Our target is a DUF2693 domain-containing protein from Rikenellaceae, with this sequence: MKRNDLQMIMRRAWTIARTTGKTFNICLVKAWSLYRLTQRMRAGVVRFAYEKADGTLRRAAGTLHEVAATIKGTGRPNDALTIRYYDVEADGWRSFKVENFVTVY

And here is the starting design, a minibinder of 67 residues: DRMNAEIIEVMLEYARQLGPRLYRRQARKVRAYRRKDARLTDPAEKKALFGRLINQLGQVVPDHFNQ

Predicted complex (target, then binder):
């Protein structure tokens, strides 16, 4: 695992802990799941779920694979606060806050 | 379980990158956890033990991302 990947996992775990107040073990599991989600999205389409800002669930089919060749501009890189992805069903870019992640299907 | 093992390895690799003293301290905690886990049969107790391990290992993370 690259140093930058490891640092991002830890930064996301800390972000989730600060915003939710949950114990570190819960936050680290979520941050690990987000790392695996982004790795899988670089290879293809992944189905996952997160809470929208209004508290309702979104079930998404998202990818980071070759999206620049499909749509002009890739948007901002992912960071410790948000995950950006191309929503294949909505045909557009979407994002969610790391603390709102629910699960991968 | 496989995910738990992967998460432990993430924490150990993080400690290794911070330095050999921290790595040895964290590795000792992981070895103690593994001995205790091997004696448990109840999945709920195993889950609680794992959670306590990760919380102990994670006590160093805020120091690197706070002021």
């Amino acid at each position: 695992m690259k140093r930058n990947d490891l640092q991002m996992i830890m930064r996301r775990a800390w972000t989730i802990a600060r915003t939710t107040g949950k114990t570190f073990n819960i936050c680290l599991v979520k941050a690990w799941s987000l790392y695996r989600l982004t790795q899988r999205m670089r290879a293809g389409v992944v189905r996952f779920a997160y809470e929208k800002a209004d508290g309702t669930l979104r079930r998404a089919a998202g990818t980071l694979h070759e999206v620049a060749a499909t749509i002009k501009g890739t948007g901002r890189p992912n960071d410790a606060l948000t995950i950006r992805y191309y929503d294949v069903e909505a045909d557009g870019w979407r994002s969610f806050k790391v603390e709102n992640f629910v699960t991968v299907y | 379980d496989r995910m738990n093992a992967e998460i432990i390895e993430v924490m150990l690799e993080y400690a290794r990158q911070l330095g050999p003293r921290l790595y040895r301290r964290q590795a000792r905690k992981v070895r103690a956890y593994r001995r205790k886990d091997a004696r448990l049969t109840d999945p709920a107790e195993k889950k609680a033990l794992f959670g306590r391990l990760i919380n102990q290992l994670g006590q160093v993370v805020p120091d690197h991302f706070n002021q």

The site is a mostly helical surface of the target. It offers hydrophobic side chains, including L6, M10, W14, F24, L28, V29 and W32, along with the polar N25 and several arginines. Every structure and every verdict on binding here is computed, and none comes from an experiment.

The binder begins with its first helix lying across this surface. Its I7 meets target L28, V29 and W32, its V10 meets L6 and W32, its Y14 meets L6 and M10, and its E6 forms a salt bridge with R36. From the binder's third helix, I54 and N55 reach target F24 and N25. In the loop that follows, binder P62 rests against target W14, and binder F65 against M10 and R11. We compare each variant with the running best, which for now is this starting design.

Let's begin in the third helix with G51N, which leaves predicted binding about where it was. The glycine only grazes target N25, whereas the asparagine lies against it and forms a hydrogen bond. Why doesn't that help? One possibility is that both amides are already well served by water, so pairing them gains little. We keep the glycine.

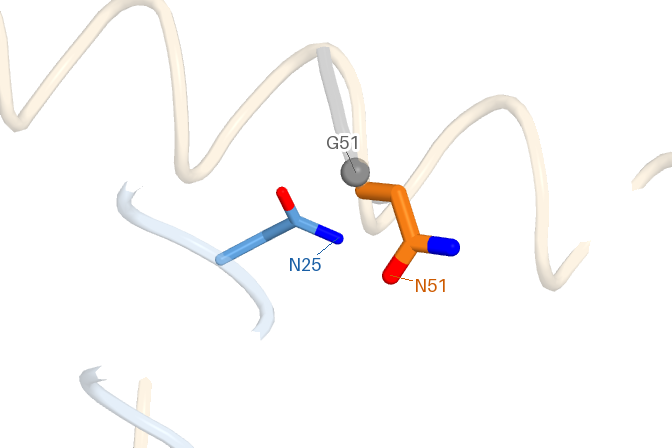
Here is G51N beside target N25, with the old side chain in gray, the new one in orange and the target in blue. In every panel, a dashed line is a polar contact in that particular model; a bond that most other predictions lack is treated as absent in the text.

At the same position, G51L is predicted to bind worse. In place of glycine's faint contact with target N25, we get a complex that cannot be modelled reliably. Since asparagine is tolerated, simply having a side chain is unlikely to be the trouble. More plausibly, a branched, greasy group is a poor neighbour for the target's amide.

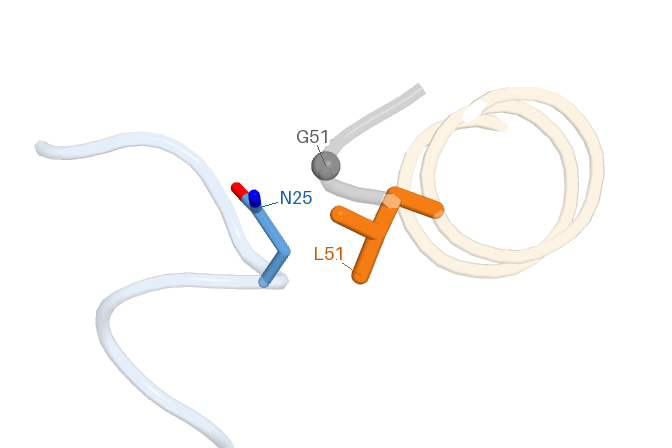
The mutation G51L is shown next to target N25.

One turn along the helix, N55A comes out behind in the prediction. The binder's asparagine makes hydrogen bonds to the backbone of target F24 and N25, and it also bonds to and nestles against N25 itself. Alanine's methyl group can make no hydrogen bonds, and the binder's placement becomes uncertain. That suggests these bonds help to locate the third helix on the target.

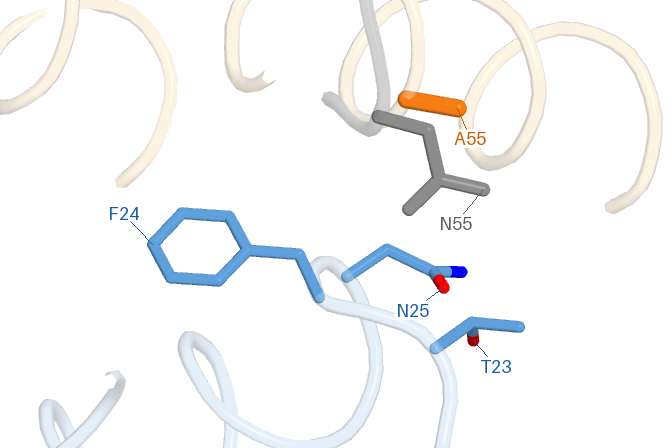
This view shows N55A with target T23, F24 and N25.

Now we move to the loop at the binder's tail, where N66V makes no real difference to the prediction. The asparagine just brushes target W14, and the valine finds no lasting partner. Giving up so marginal a contact apparently costs little, and the starting design remains the running best.

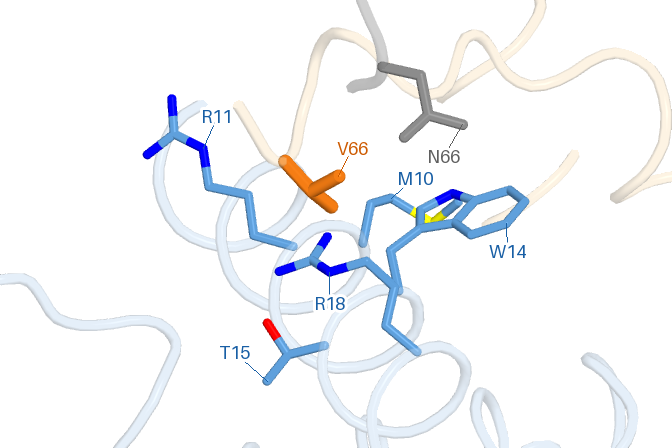
For N66V, the old binder is laid onto the new pose, with target M10, R11, W14, T15 and R18 drawn.

Back in the third helix, G58M is expected to reduce affinity. The glycine sits just within reach of target F24, and with methionine there is no dependable bound arrangement to inspect. A glycine facing a partner can allow a close approach, so a long side chain may be getting in the way, though that is an inference.

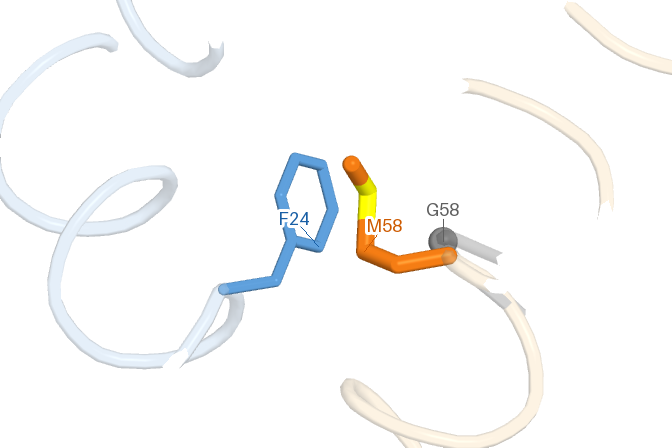
The G58M variant is laid onto the earlier design's pose, beside target F24.

What about N55K? The predicted effect is negative. Where asparagine bonds to the target backbone at F24 and N25, lysine leaves the binder without a convincing position. Lysine can donate hydrogen bonds, but it is longer, charged and unable to accept them, so being polar does not seem to be enough here.

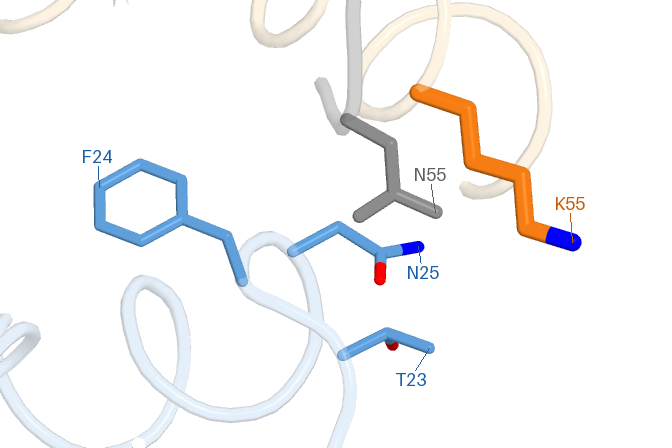
Target T23, F24 and N25 are drawn around N55K.

Next comes L57F, also in the third helix, and it is predicted to boost binding by a large margin. The leucine has no consistent contact with the target, while the phenylalanine reaches target M10. An aromatic ring is a good partner for methionine's flexible, sulfur-containing side chain, which may explain the gain. Notice that there is a trade: binder M11 loses its contacts with target M10, F24 and L28. We carry L57F forward in the new running best.

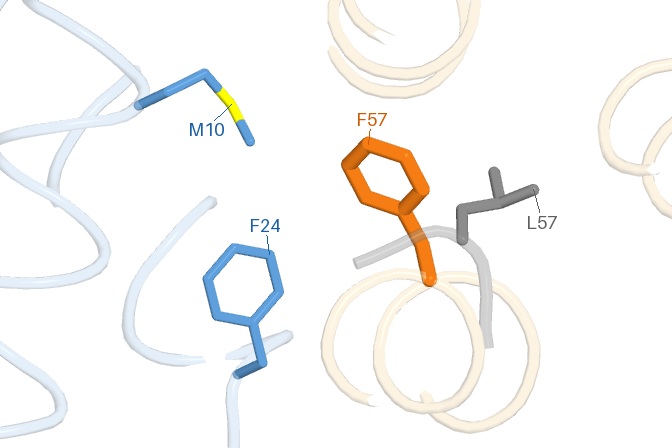
Here we see L57F with target M10 and F24.

On that background, M3E, near the start of the first helix, comes out level in the prediction. Both methionine and glutamate lie against target W32, while binder E6 loses its salt bridge to target R36. Either that bridge contributes little or something offsets its loss, and the contacts don't tell us which. The methionine stays.

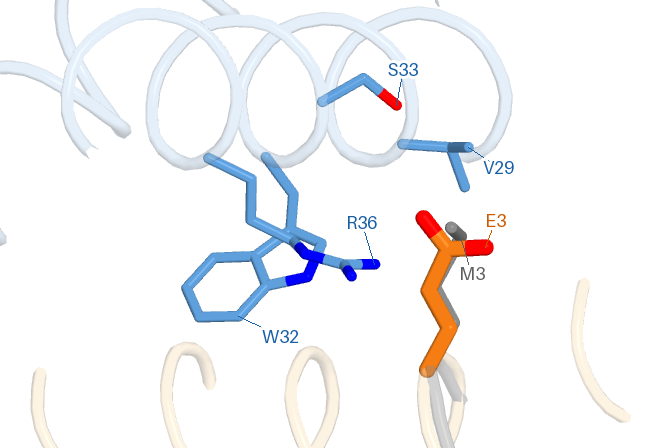
The mutation M3E appears with target V29, W32, S33 and R36.

Farther along the first helix, E13L is expected to enhance affinity. Glutamate and leucine both touch target L6, so the partner is unchanged and the likely difference is chemical. A charged group beside a hydrophobic residue gives way to a side chain that readily sheds water. The running best now carries E13L+L57F.

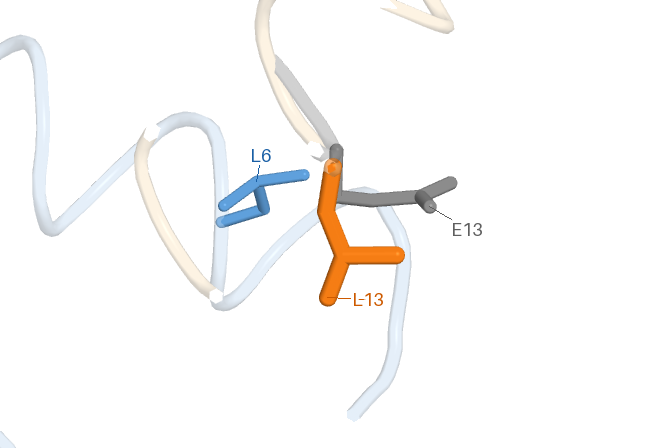
This close-up shows E13L and target L6.

At that same position, L13F is predicted to bind far worse. The ring still meets target L6, but other contacts go: binder Q17 leaves target R3, binder N55 loses a hydrogen bond to target N25, and binder N66 leaves target R18, which it touches in the running best. These losses are spread across the interface, so the larger ring may be shifting the whole binder.

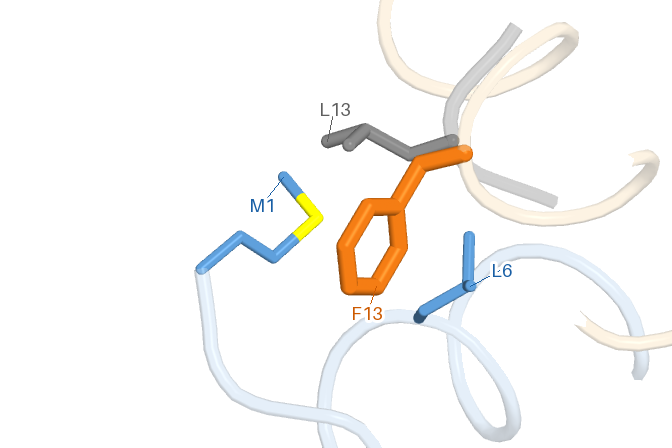
We see L13F alongside target M1 and L6.

Returning to the third helix, N55Y falls far behind in the prediction. The asparagine's hydrogen bonds to target F24 and N25 give way to a model with no trustworthy placement. Tyrosine does have a polar hydroxyl, but it sits at the far end of a large ring, probably much too far out to stand in for a compact amide.

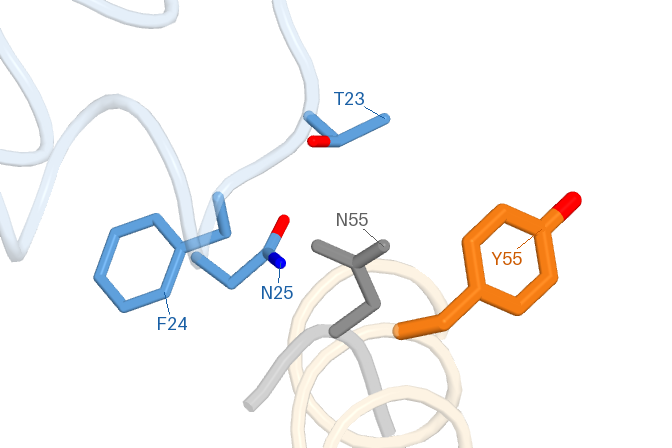
The mutation N55Y is drawn with target T23, F24 and N25.

Now take L13I, which is predicted to diminish binding. Isoleucine keeps leucine's contact with target L6, but binder Q17 no longer reaches target R3. These side chains have the same size and similar hydrophobicity, so shape is the likely cause. Isoleucine branches right beside the backbone, which limits how it can sit on a helix.

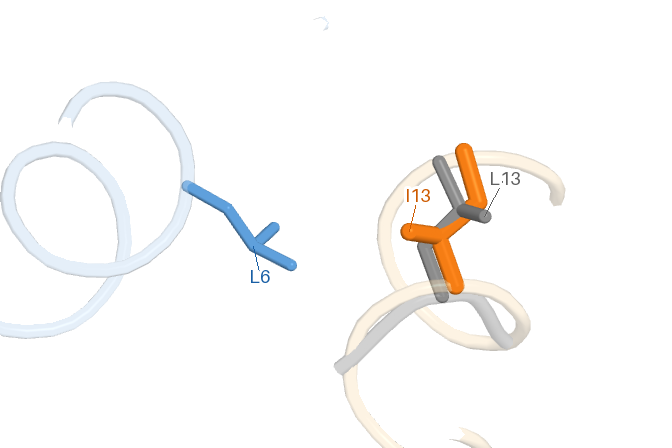
Here L13I is shown beside target L6.

With E6P, early in the first helix, expected affinity is essentially unchanged. In the running best, the glutamate lies against target W32 and forms a hydrogen bond with it. Proline keeps the contact without the bond, while binder M3 picks up target V29 and binder V10 picks up target I9. Proline often disrupts a helix, but it may be tolerated this near the beginning, with the added contacts making up for the lost bond. We stay with glutamate.

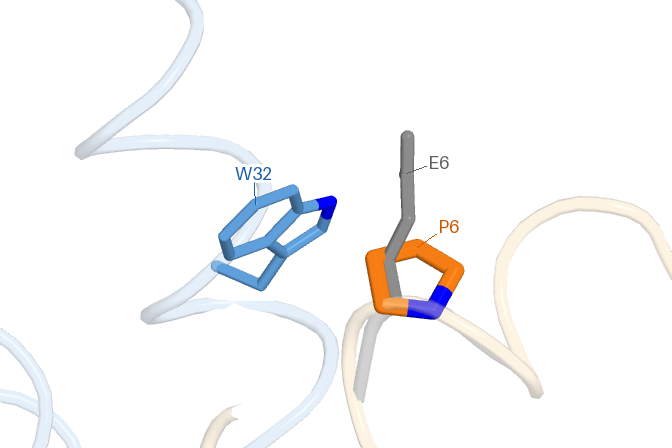
This view shows E6P with target W32.

For L13H, the predicted effect is strongly negative. Histidine still touches target L6, as leucine does, but binder N55 loses a hydrogen bond to target N25. So glutamate, phenylalanine, isoleucine and histidine all reach the same target residue, and all trail leucine in the predictions. The position appears to favor both a nonpolar side chain and a particular shape, with rings faring especially poorly.

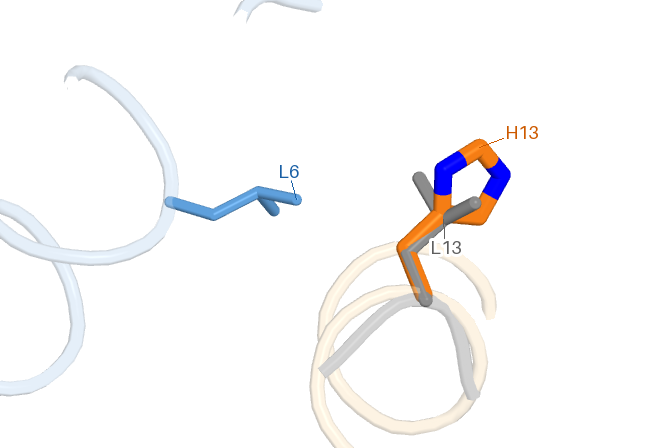
Target L6 is drawn next to L13H.

Also in the first helix, I7A is expected to reduce affinity sharply. The isoleucine fits against a hydrophobic cluster of target L28, V29 and W32, and with alanine the prediction cannot settle on how the binder sits. A methyl group probably leaves too much of that cluster uncovered, which points to I7 as an anchor for this helix.

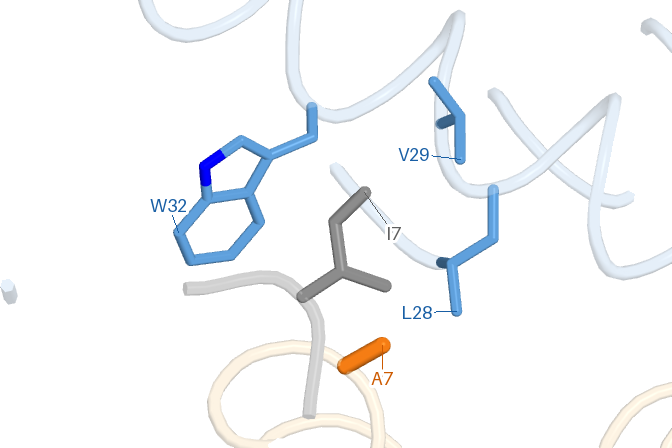
Here is I7A with target L28, V29 and W32.

Out in the tail, N66D is predicted to bind about as well as the running best. The asparagine touches target R18 and forms a hydrogen bond with it. You might expect aspartate to turn that into a salt bridge, yet it makes no stable contact with the target. As with valine earlier, the outcome suggests that little depends on this position, and we keep N66.

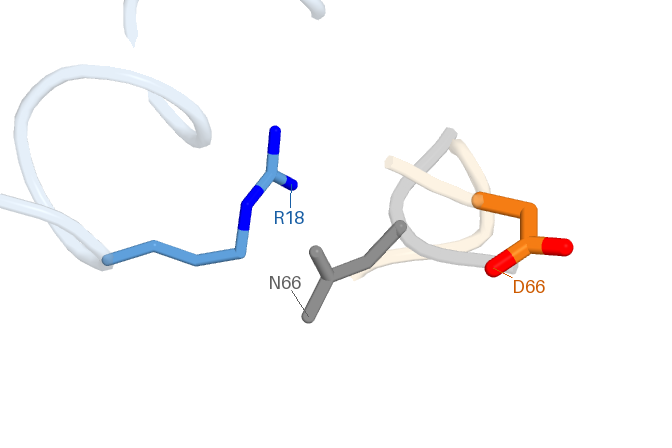
The mutation N66D is shown with target R18.

In the middle of the first helix, V10F comes out ahead in the prediction. The valine contacts target M1, L6 and W32. Phenylalanine gives up M1, keeps L6 and W32, and extends to I9, M10 and L28, so it seems to fill a hydrophobic space that valine only partly occupies. Elsewhere, binder M3 gains contact with target W32 and binder V61 with target M10, while binder Q17 loses target R3. This mutation joins the running best.

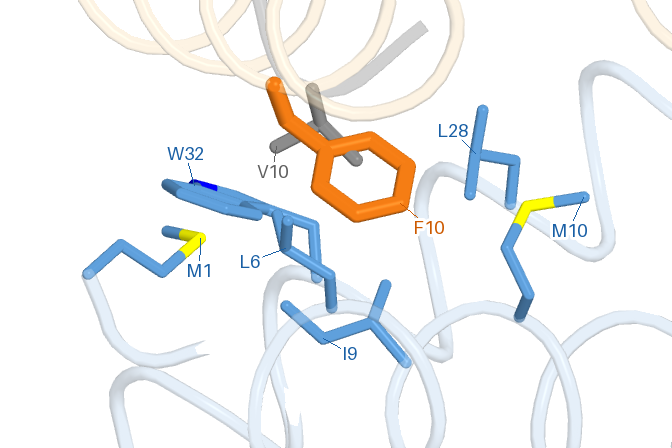
We see V10F among target M1, L6, I9, M10, L28 and W32.

With F10 in place, N55Y is tried again, and it is predicted to diminish binding greatly. This time there is a pose to examine. The tyrosine only skims target T23 and N25, the asparagine's hydrogen bonds to F24 and N25 are gone, and binder M3 loses target W32. Fuller packing along the first helix apparently cannot make up for losing this polar anchor.

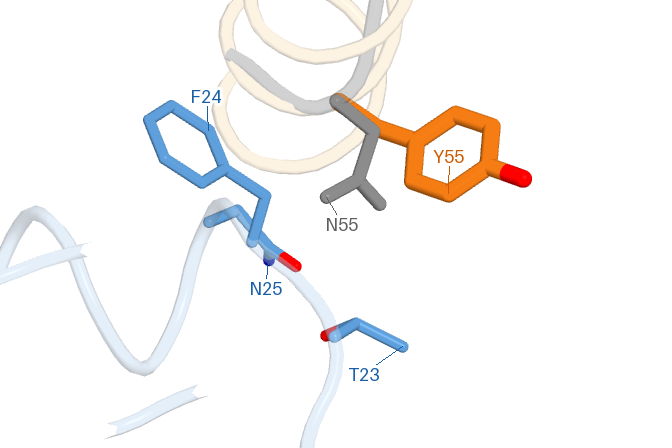
This close-up shows N55Y beside target T23, F24 and N25.

The best design overall is therefore V10F+E13L+L57F. It is predicted to bind far better than the starting design, and its interface is modelled with confidence.

Here is its sequence: DRMNAEIIEFMLLYARQLGPRLYRRQARKVRAYRRKDARLTDPAEKKALFGRLINQFGQVVPDHFNQ

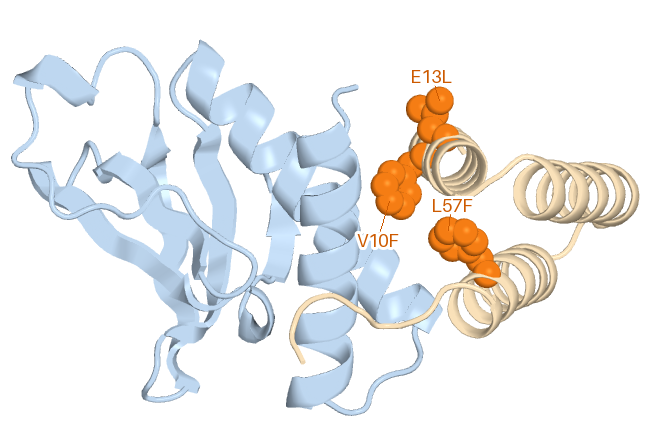
The whole final complex has the target in pale blue, the binder in pale orange and the side chains of V10F+E13L+L57F as orange spheres.

So what does this target want from a binder? The predictions favor well-fitted hydrophobic side chains over its helical surface. On the binder's first helix, that means I7 against target L28, V29 and W32, a phenylalanine at position 10 reaching from target L6 to W32, and a leucine at position 13 against target L6. On the third helix, they favor a phenylalanine at position 57 to meet target M10, and the compact amide of N55 to bond with the target backbone at F24 and N25. Binder Y14, I54 and F65 add packing in the final model, and binder D63 forms a salt bridge with target R18, though no variant tests those residues.

The predictions argue against shrinking binder I7 to alanine, replacing N55 with alanine, lysine or tyrosine, and putting a ring, isoleucine or glutamate at position 13. They also disfavor leucine in place of G51 and methionine in place of G58. The mutations tried at binder positions 3, 6 and 66 matter little, as does an added hydrogen bond from position 51. What the predictions reward is keeping the polar anchor intact and choosing each nonpolar side chain for the shape of the space it has to fill.